The surface that this nanobody came to cover on Salmonella phosphoserine phosphatase was a patch of helices and loops, mixing greasy side chains with polar ones. Every structure and binding label here came from computer prediction, with nothing measured.

Target sequence, possibly a single domain of the enzyme: MDSTFIAEEGVDEIARELGMSTQITAITQQAMEGKLDFNASFTRRIGMLKGTPKAVLNAVCDRMTLSPGLLTILPVIKAKGFKTAIISGGLDIFTQRLKARYQLDYAFSNTVEIRDNVLTDNITLRL

Starting nanobody: QVQLQESGGGLVQPGGSLRLSCAASGTSIRGKFMGWYRQAPGKERELVASIYNRDKTYYAESVEGRFTISRDNVKNTLYLQMNSLKPEDTAMYYCRDSNTDSWGQGTQVTVSS

Modelled complex:
């Protein structure tokens, strides 16, 4: 009895905060249209975002939410005793924040190293 | 094609100041994610300061309060004002445009008595 939620990708929100939306959105759109592998898309976007300050990541985290429809369903699912999970092709800093904020049981995402308070391009991809 | 050219490095005594410039061509730097990095001998290249969006800034802890990043959109030039220089600031300094992953060739800063 498990419920899995797919979160909005936080990488594109980082791009918005940095003023890089045009370049990053184009890559995301290619992946959504099947013209680019999602794994390759993530790798490209992270490479462009290398050097992003952790403070920017935290600002994006602070404003991330689940969709309104998921927020409506979640109390019902929990009341029934279902385990809940979030799966994202984005960053673990975002999925862990959403897991804690909405008291989810599991979170699965890519991990990107943060070193010296900035985002690196060292990623580990799952699935 | 994007080109970035750093200048303003040199030899300076501890406590001194330098202003680095990065002239950009082939792209506008307005609003873009730009940064200064440095690499000391035997060390990895590290972020020193960045500027993004309208003019939000970030500084590495080791330089905060001493260095100021800025840009002149008319001259299409990025600056790094470096005050209260220390021997630890000795490095090759590079300008980067994160939007195109473009780097300059670097300018040497040497802080020594």
């Amino acid at each position: 009895m498990d419920s899995t939620f797919i979160a909005e990708e936080g990488v594109d929100e980082i791009a918005r905060e940095l003023g890089m939306s045009t370049q990053i959105t184009a890559i995301t759109q290619q992946a959504m249209e099947g013209k680019l592998d999602f794994n390759a898309s993530f790798t490209r976007r992270i490479g462009m975002l290398k050097g992003t300050p952790k403070a920017v990541l935290n600002a994006v985290c602070d404003r991330m939410t689940l969709s309104p429809g998921l927020l409506t369903i979640l109390p019902v699912i929990k009341a029934k005793g279902f385990k809940t999970a979030i799966i994202s092709g984005g960053l673990d800093i975002f999925t862990q924040r959403l897991k804690a904020r909405y008291q989810l049981d599991y979170a699965f995402s890519n991990t990107v190293e943060i070193r010296d308070n900035v985002l690196t391009d060292n990623i580990t991809l799952r699935l | 094609q994007v080109q970035l050219q750093e200048s303003g490095g040199g030899l300076v005594q501890p406590g001194g100041s330098l202003r680095l410039s990065c002239a950009a061509s082939g792209t506008s730097i307005r609003g873009k994610f730009m940064g200064w990095y440095r690499q000391a001998p035997g060390k990895e290249r590290e972020l020193v300061a960045s500027i993004y969006n309208r003019d939000k800034t970030y500084y590495a802890e080791s330089v905060e309060g001493r260095f100021t990043i800025s840009r002149d959109n008319v001259k299409n030039t990025l600056y790094l004002q470096m005050n209260s220089l220390k021997p630890e600031d000795t490095a090759m300094y590079y300008c980067r445009d994160s939007n195109t992953d473009s780097w300059g060739q670097g300018t040497q800063v040497t802080v020594s008595s």

Residues were numbered sequentially along each chain, without an antibody numbering scheme. Each variant was built from and compared with the parent, the best design up to that point. Replacements were always in the binder, whose starting version could not be placed on the target with confidence.

## Variant 1: S98K

The S98K variant was dropped, being predicted to bind worse than the parent. Neither serine nor the longer, positively charged lysine at this CDR3 position gave a reliable pose, so contacts could not explain the loss.

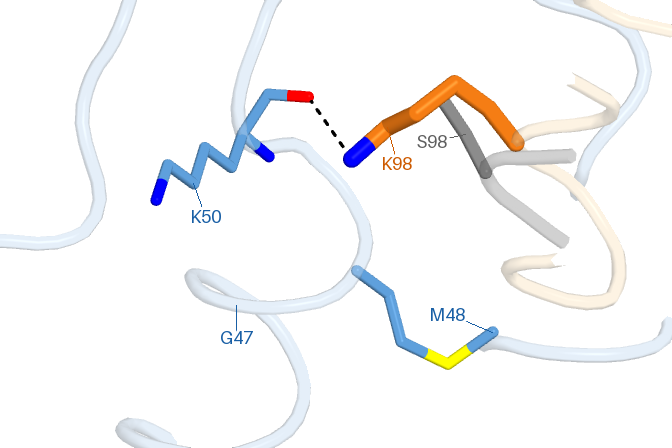
S98K beside target Gly47, Met48 and Lys50, with the old side chain gray, the new one orange and target residues blue. Dashes in these pictures mark polar contacts in a single prediction; some don't hold up in repeat predictions, and the text doesn't count them.

## Variant 2: N99I

After N99I, the binder was predicted to hold the target about as tightly as the parent did. The CDR3 isoleucine lay against target Met20 and Gln23, whereas the asparagine had no dependable placement. This nonpolar contact brought no clear gain, and Asn99 stayed.

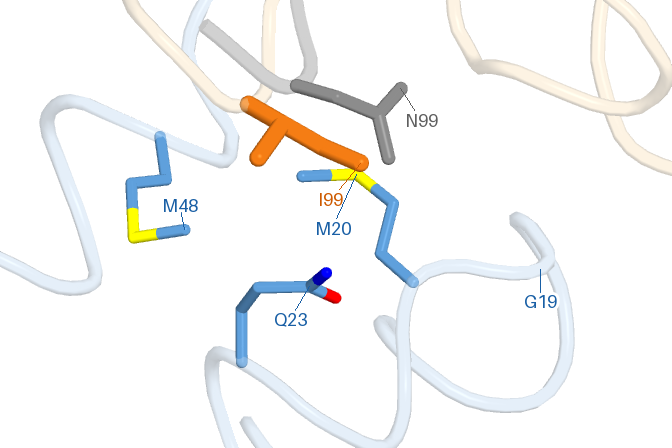
N99I near target Gly19, Met20, Gln23 and Met48.

## Variant 3: G31R, F33K and Y58L

Next came G31R and F33K in CDR1 with Y58L in CDR2, together predicted to reduce binding. They added two positive charges and removed two aromatic rings, but the pose remained uncertain and no single replacement could be blamed.

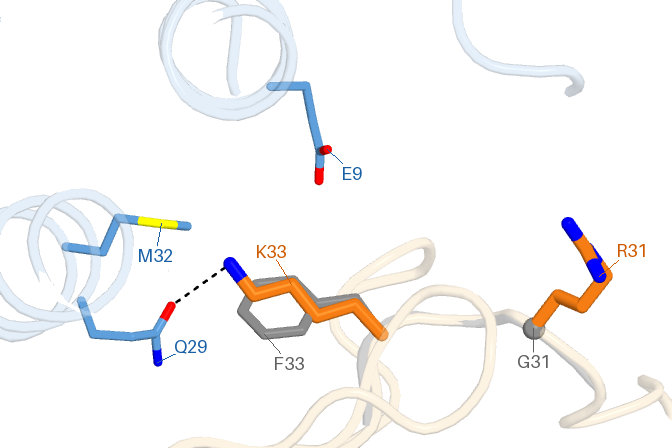
F33K and G31R near target Glu9, Gln29 and Met32, with the old binder overlaid on the new pose.

## Variant 4: F33Y

Set against the parent, the F33Y variant was inferior in predicted binding. It added only a hydroxyl to the CDR1 ring, and with neither design reliably docked, the cause was unclear.

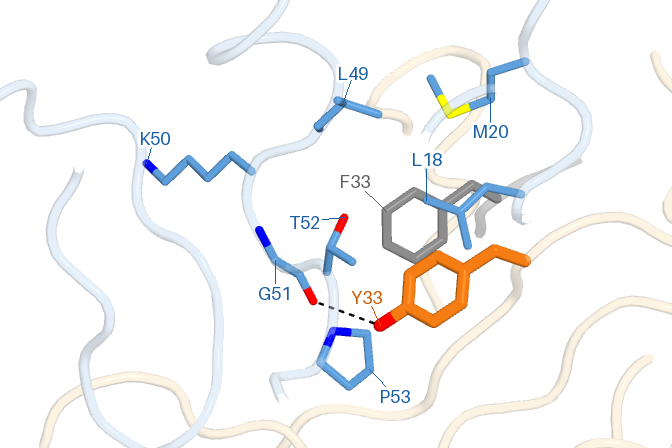
F33Y near target Leu18, Met20, Gly51 and Thr52.

## Variant 5: N53K

The N53K variant was a keeper, predicted to bind better, and became the parent. A defined pose emerged, in which CDR2 Lys53 hydrogen-bonded to the backbone of target Arg16 and lay along Glu17, Leu18 and Gly19. Its own backbone also hydrogen-bonded with that of Leu18. Helix ends expose backbone carbonyls, and lysine probably had the reach and charge to exploit one here.

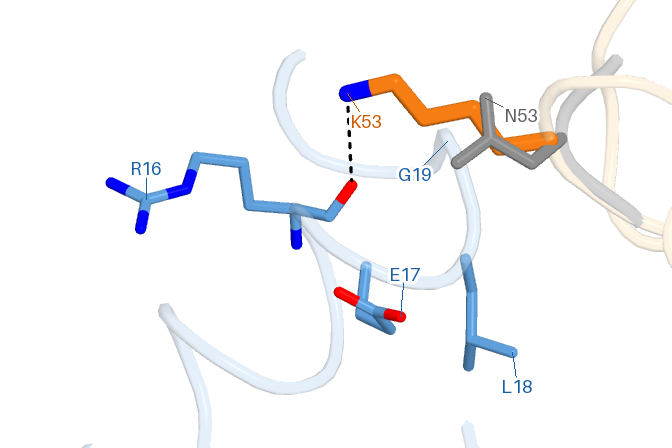
N53K beside target Arg16, Glu17, Leu18 and Gly19.

## Variant 6: K32R, K53R and D101P

After K32R, K53R and D101P, the modelled hold on the target was far looser than the parent's. Binder Lys32 and Asp101 had made no consistent contact, while Lys53 had gripped target Arg16 through Gly19. The pose became unreliable, but the three effects could not be separated.

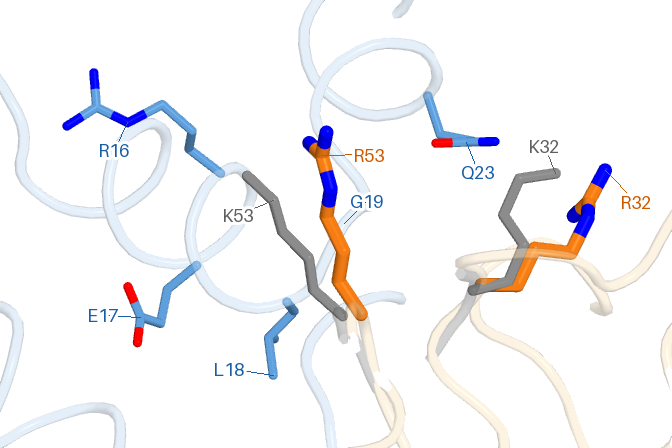
K53R and K32R overlaid on the parent's pose, near target Arg16 through Gly19 and Gln23.

## Variant 7: F33L

For F33L, the prediction was sharply reduced binding. Binder Phe33 had rested against target Leu18, Met20, Gly51 and Thr52, and with leucine no convincing pose remained. Hydrophobicity alone seemed insufficient, suggesting that the broad, flat ring mattered.

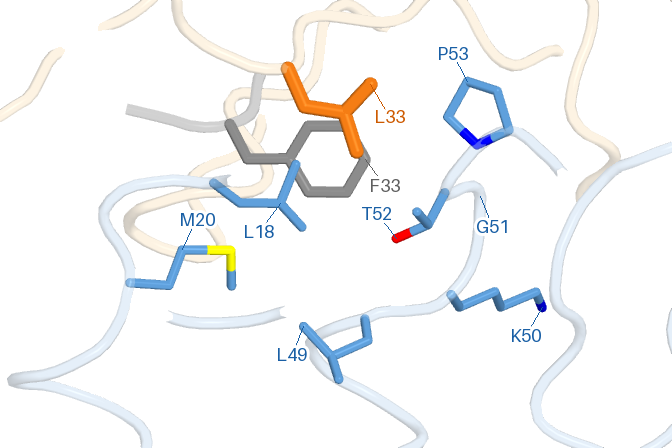
F33L near target Leu18, Met20, Gly51 and Thr52.

## Variant 8: F33Y

Set against a parent that now carried Lys53, F33Y proved far inferior in computed binding. The pose that had seated the ring against target Leu18 and Met20 was no longer dependable. Tyrosine's hydroxyl may have lacked room or a polar partner there.

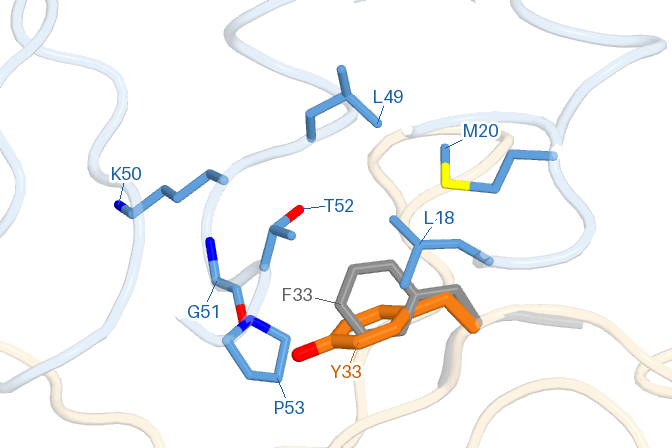
F33Y overlaid on the parent's pose, near target Leu18, Met20, Gly51 and Thr52.

## Variant 9: N99F

The N99F variant was discarded, with weaker predicted binding. Binder Asn99 had only grazed target Gly19, Met20, Gln23 and Met48, and phenylalanine left the docking uncertain. Since isoleucine had been tolerated earlier, bulk was a likelier problem than hydrophobicity.

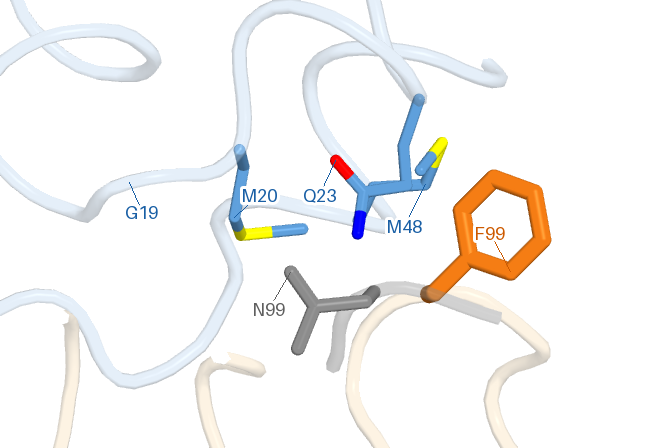
N99F near target Gly19, Met20, Gln23 and Met48.

## Variant 10: D101P

After D101P alone, the binder was expected to hold on far more loosely. The pose lost its definition, although CDR3 Asp101 had no lasting target contact. Proline restricts the backbone and may have distorted the loop. This replacement could by itself have accounted for variant 6, leaving K32R and K53R unjudged.

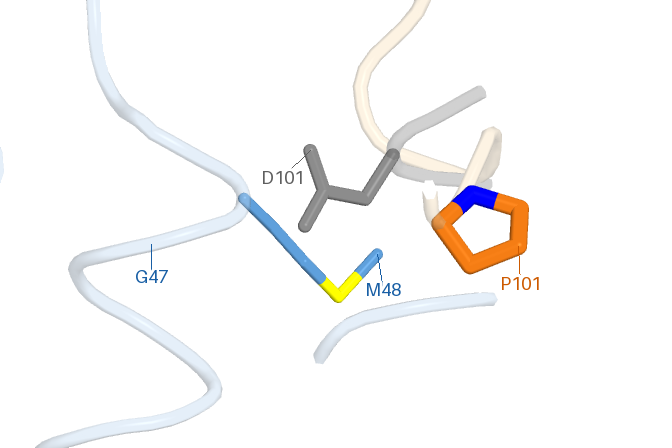
D101P overlaid on the parent's pose, near target Gly47 and Met48.

## Variant 11: R96K

R96K drew a prediction of greatly reduced binding. CDR3 Arg96 had hydrogen-bonded to the backbone of target Gly47 and Lys50, whereas lysine gave no trustworthy pose. The charge was unchanged, so arginine's reach and multiple hydrogen-bond donors were probably what counted.

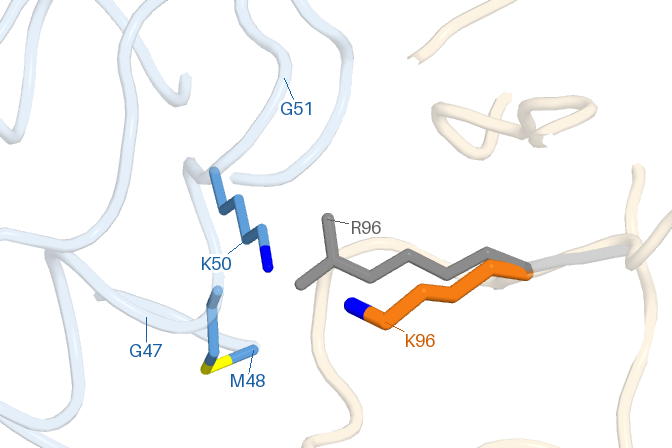
R96K overlaid on the parent's pose, near target Gly47, Met48, Lys50 and Gly51.

## Variant 12: Y58F

Compared with the parent, the Y58F variant was superior in predicted binding and took its place. CDR2 Phe58 kept the tyrosine's packing against target Pro53 and Val118 and added Asn117. Shedding the hydroxyl may have let the ring settle closer to these loops.

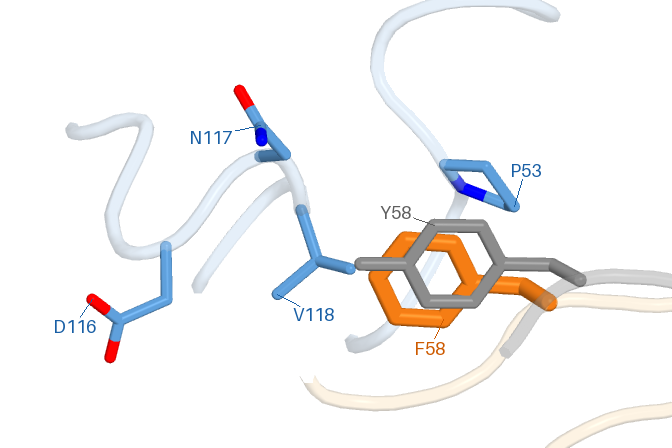
Y58F beside target Pro53, Asp116, Asn117 and Val118.

## Variant 13: Y52R

The Y52R variant was rejected, being predicted to bind much worse. CDR2 Tyr52 had leaned on target Leu18 and Val56, and arginine could not be placed with confidence. A flexible, charged side chain was presumably a poor substitute for a ring on this greasy spot.

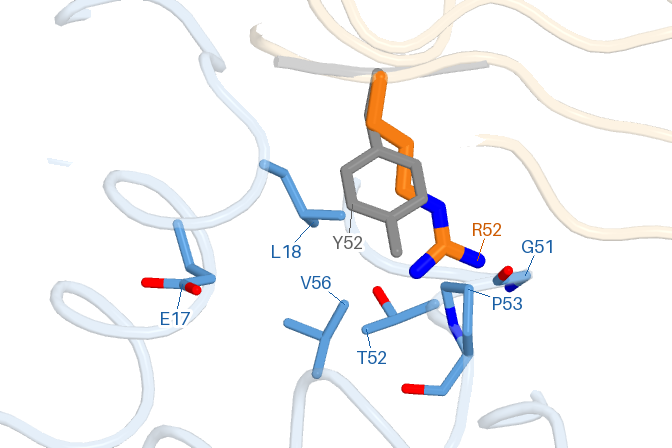
Y52R overlaid on the parent's pose, near target Leu18, Pro53 and Val56.

## Variant 14: R96E

After R96E, the modelled grip was looser than the parent's. Glutamate formed a salt bridge with target Lys50 but could not donate arginine's hydrogen bonds to the Gly47 and Lys50 backbone. Binder Glu46 also came near the like-charged target Asp116. The salt bridge apparently did not repay these costs.

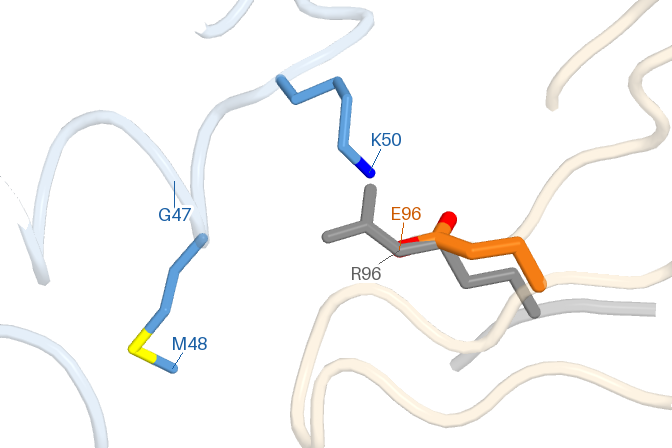
R96E beside target Gly47, Met48 and Lys50.

## Variant 15: F33I

The call for F33I was a steep fall in predicted binding. Phenylalanine's packing on target Leu18, Met20, Gly51 and Thr52 gave way to an unresolved pose. Like leucine, branched isoleucine probably could not cover the same surface as the ring.

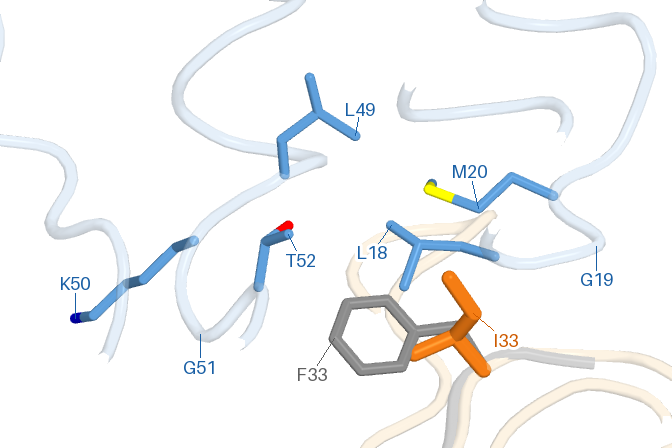
F33I overlaid on the parent's pose, near target Leu18, Met20, Gly51 and Thr52.

## Variant 16: S98F

Set against the parent, the S98F variant was inferior in expected binding. Phenylalanine kept serine's contact with target Met20 and added Gly51, while binder Lys56 gained a salt bridge to target Glu17. However, binder Lys53 lost its packing on Leu18, and Arg96 its hydrogen bond to Gly47. The rigid ring may have nudged the binder off its seat.

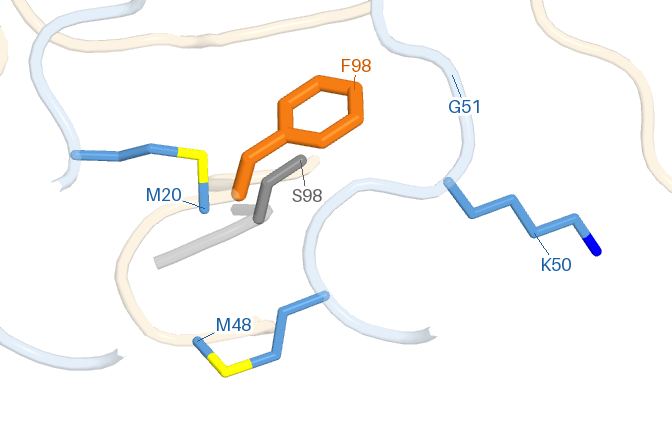
S98F near target Met20, Met48, Lys50 and Gly51.

## Variant 17: G31Q, K32H and S98K

The variant combining G31Q, K32H and S98K was a keeper, predicted to bind far better. In CDR1, Gln31 only brushed target Leu18 and Gly19, as glycine had, and His32 lost lysine's faint contact with Gly19. Lys98 retained the packing on target Met20 and added hydrogen bonds to the Met48 and Lys50 backbone.

Elsewhere, binder Asn99 gained packing and a hydrogen bond with target Gln23, while Phe33 lost Gly51 and Thr52, and Arg96 lost its bond to Gly47. The contacts pointed toward Lys98, but no variant isolated it in this parent, and alone it had lowered the starting design's predicted binding. The gain therefore belonged to the trio.

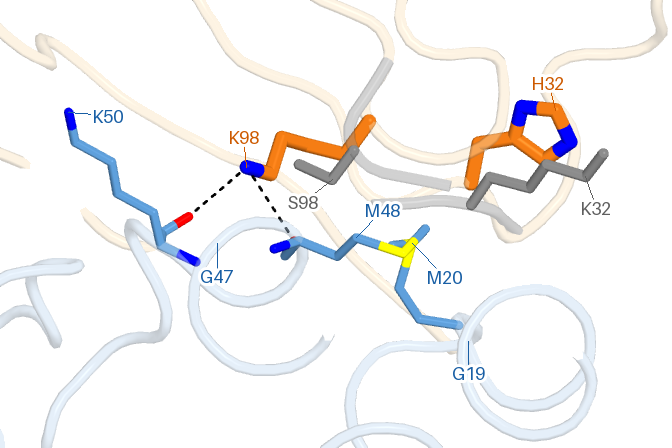
S98K and K32H near target Gly19, Met20, Gly47, Met48 and Lys50.

## What the predictions favored

Variant 17 was the best design overall, carrying G31Q, K32H, N53K, Y58F and S98K. It had a confidently modelled interface and far better predicted binding than the start.

Final nanobody: QVQLQESGGGLVQPGGSLRLSCAASGTSIRQHFMGWYRQAPGKERELVASIYKRDKTFYAESVEGRFTISRDNVKNTLYLQMNSLKPEDTAMYYCRDKNTDSWGQGTQVTVSS

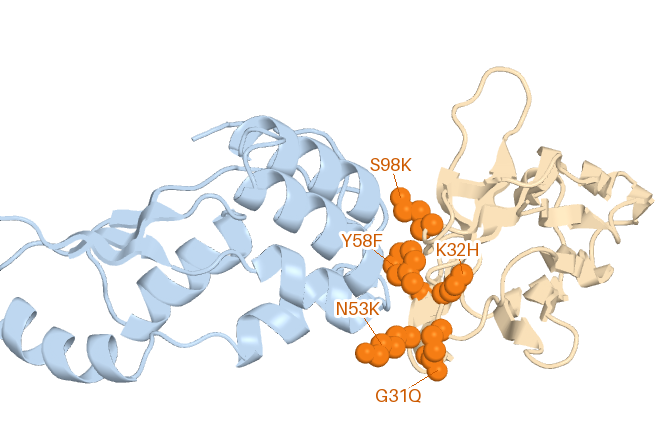
The final complex, with the target pale blue, the binder pale orange and side chains differing from the start as orange spheres.

The predictions favored aromatic rings over the target's nonpolar residues: binder Phe33 on Leu18 and Met20, Tyr52 on Leu18, Pro53 and Val56, and Phe58 on Pro53, Asn117 and Val118. They also favored long hydrogen-bond donors reaching the target's backbone, with binder Lys53 at Arg16 and, alongside Gln31 and His32, Lys98 at Met48 and Lys50. Small, polar Asn99 suited the neighboring surface, hydrogen-bonding to target Gln23 and the Gly19 backbone.

Binder Arg96 was preferred to lysine or glutamate, although it was not among the final design's main contacts. The replacements to avoid, by these predictions, were leucine, isoleucine or tyrosine at binder position 33, arginine at 52, phenylalanine at 98 or 99, and proline at 101.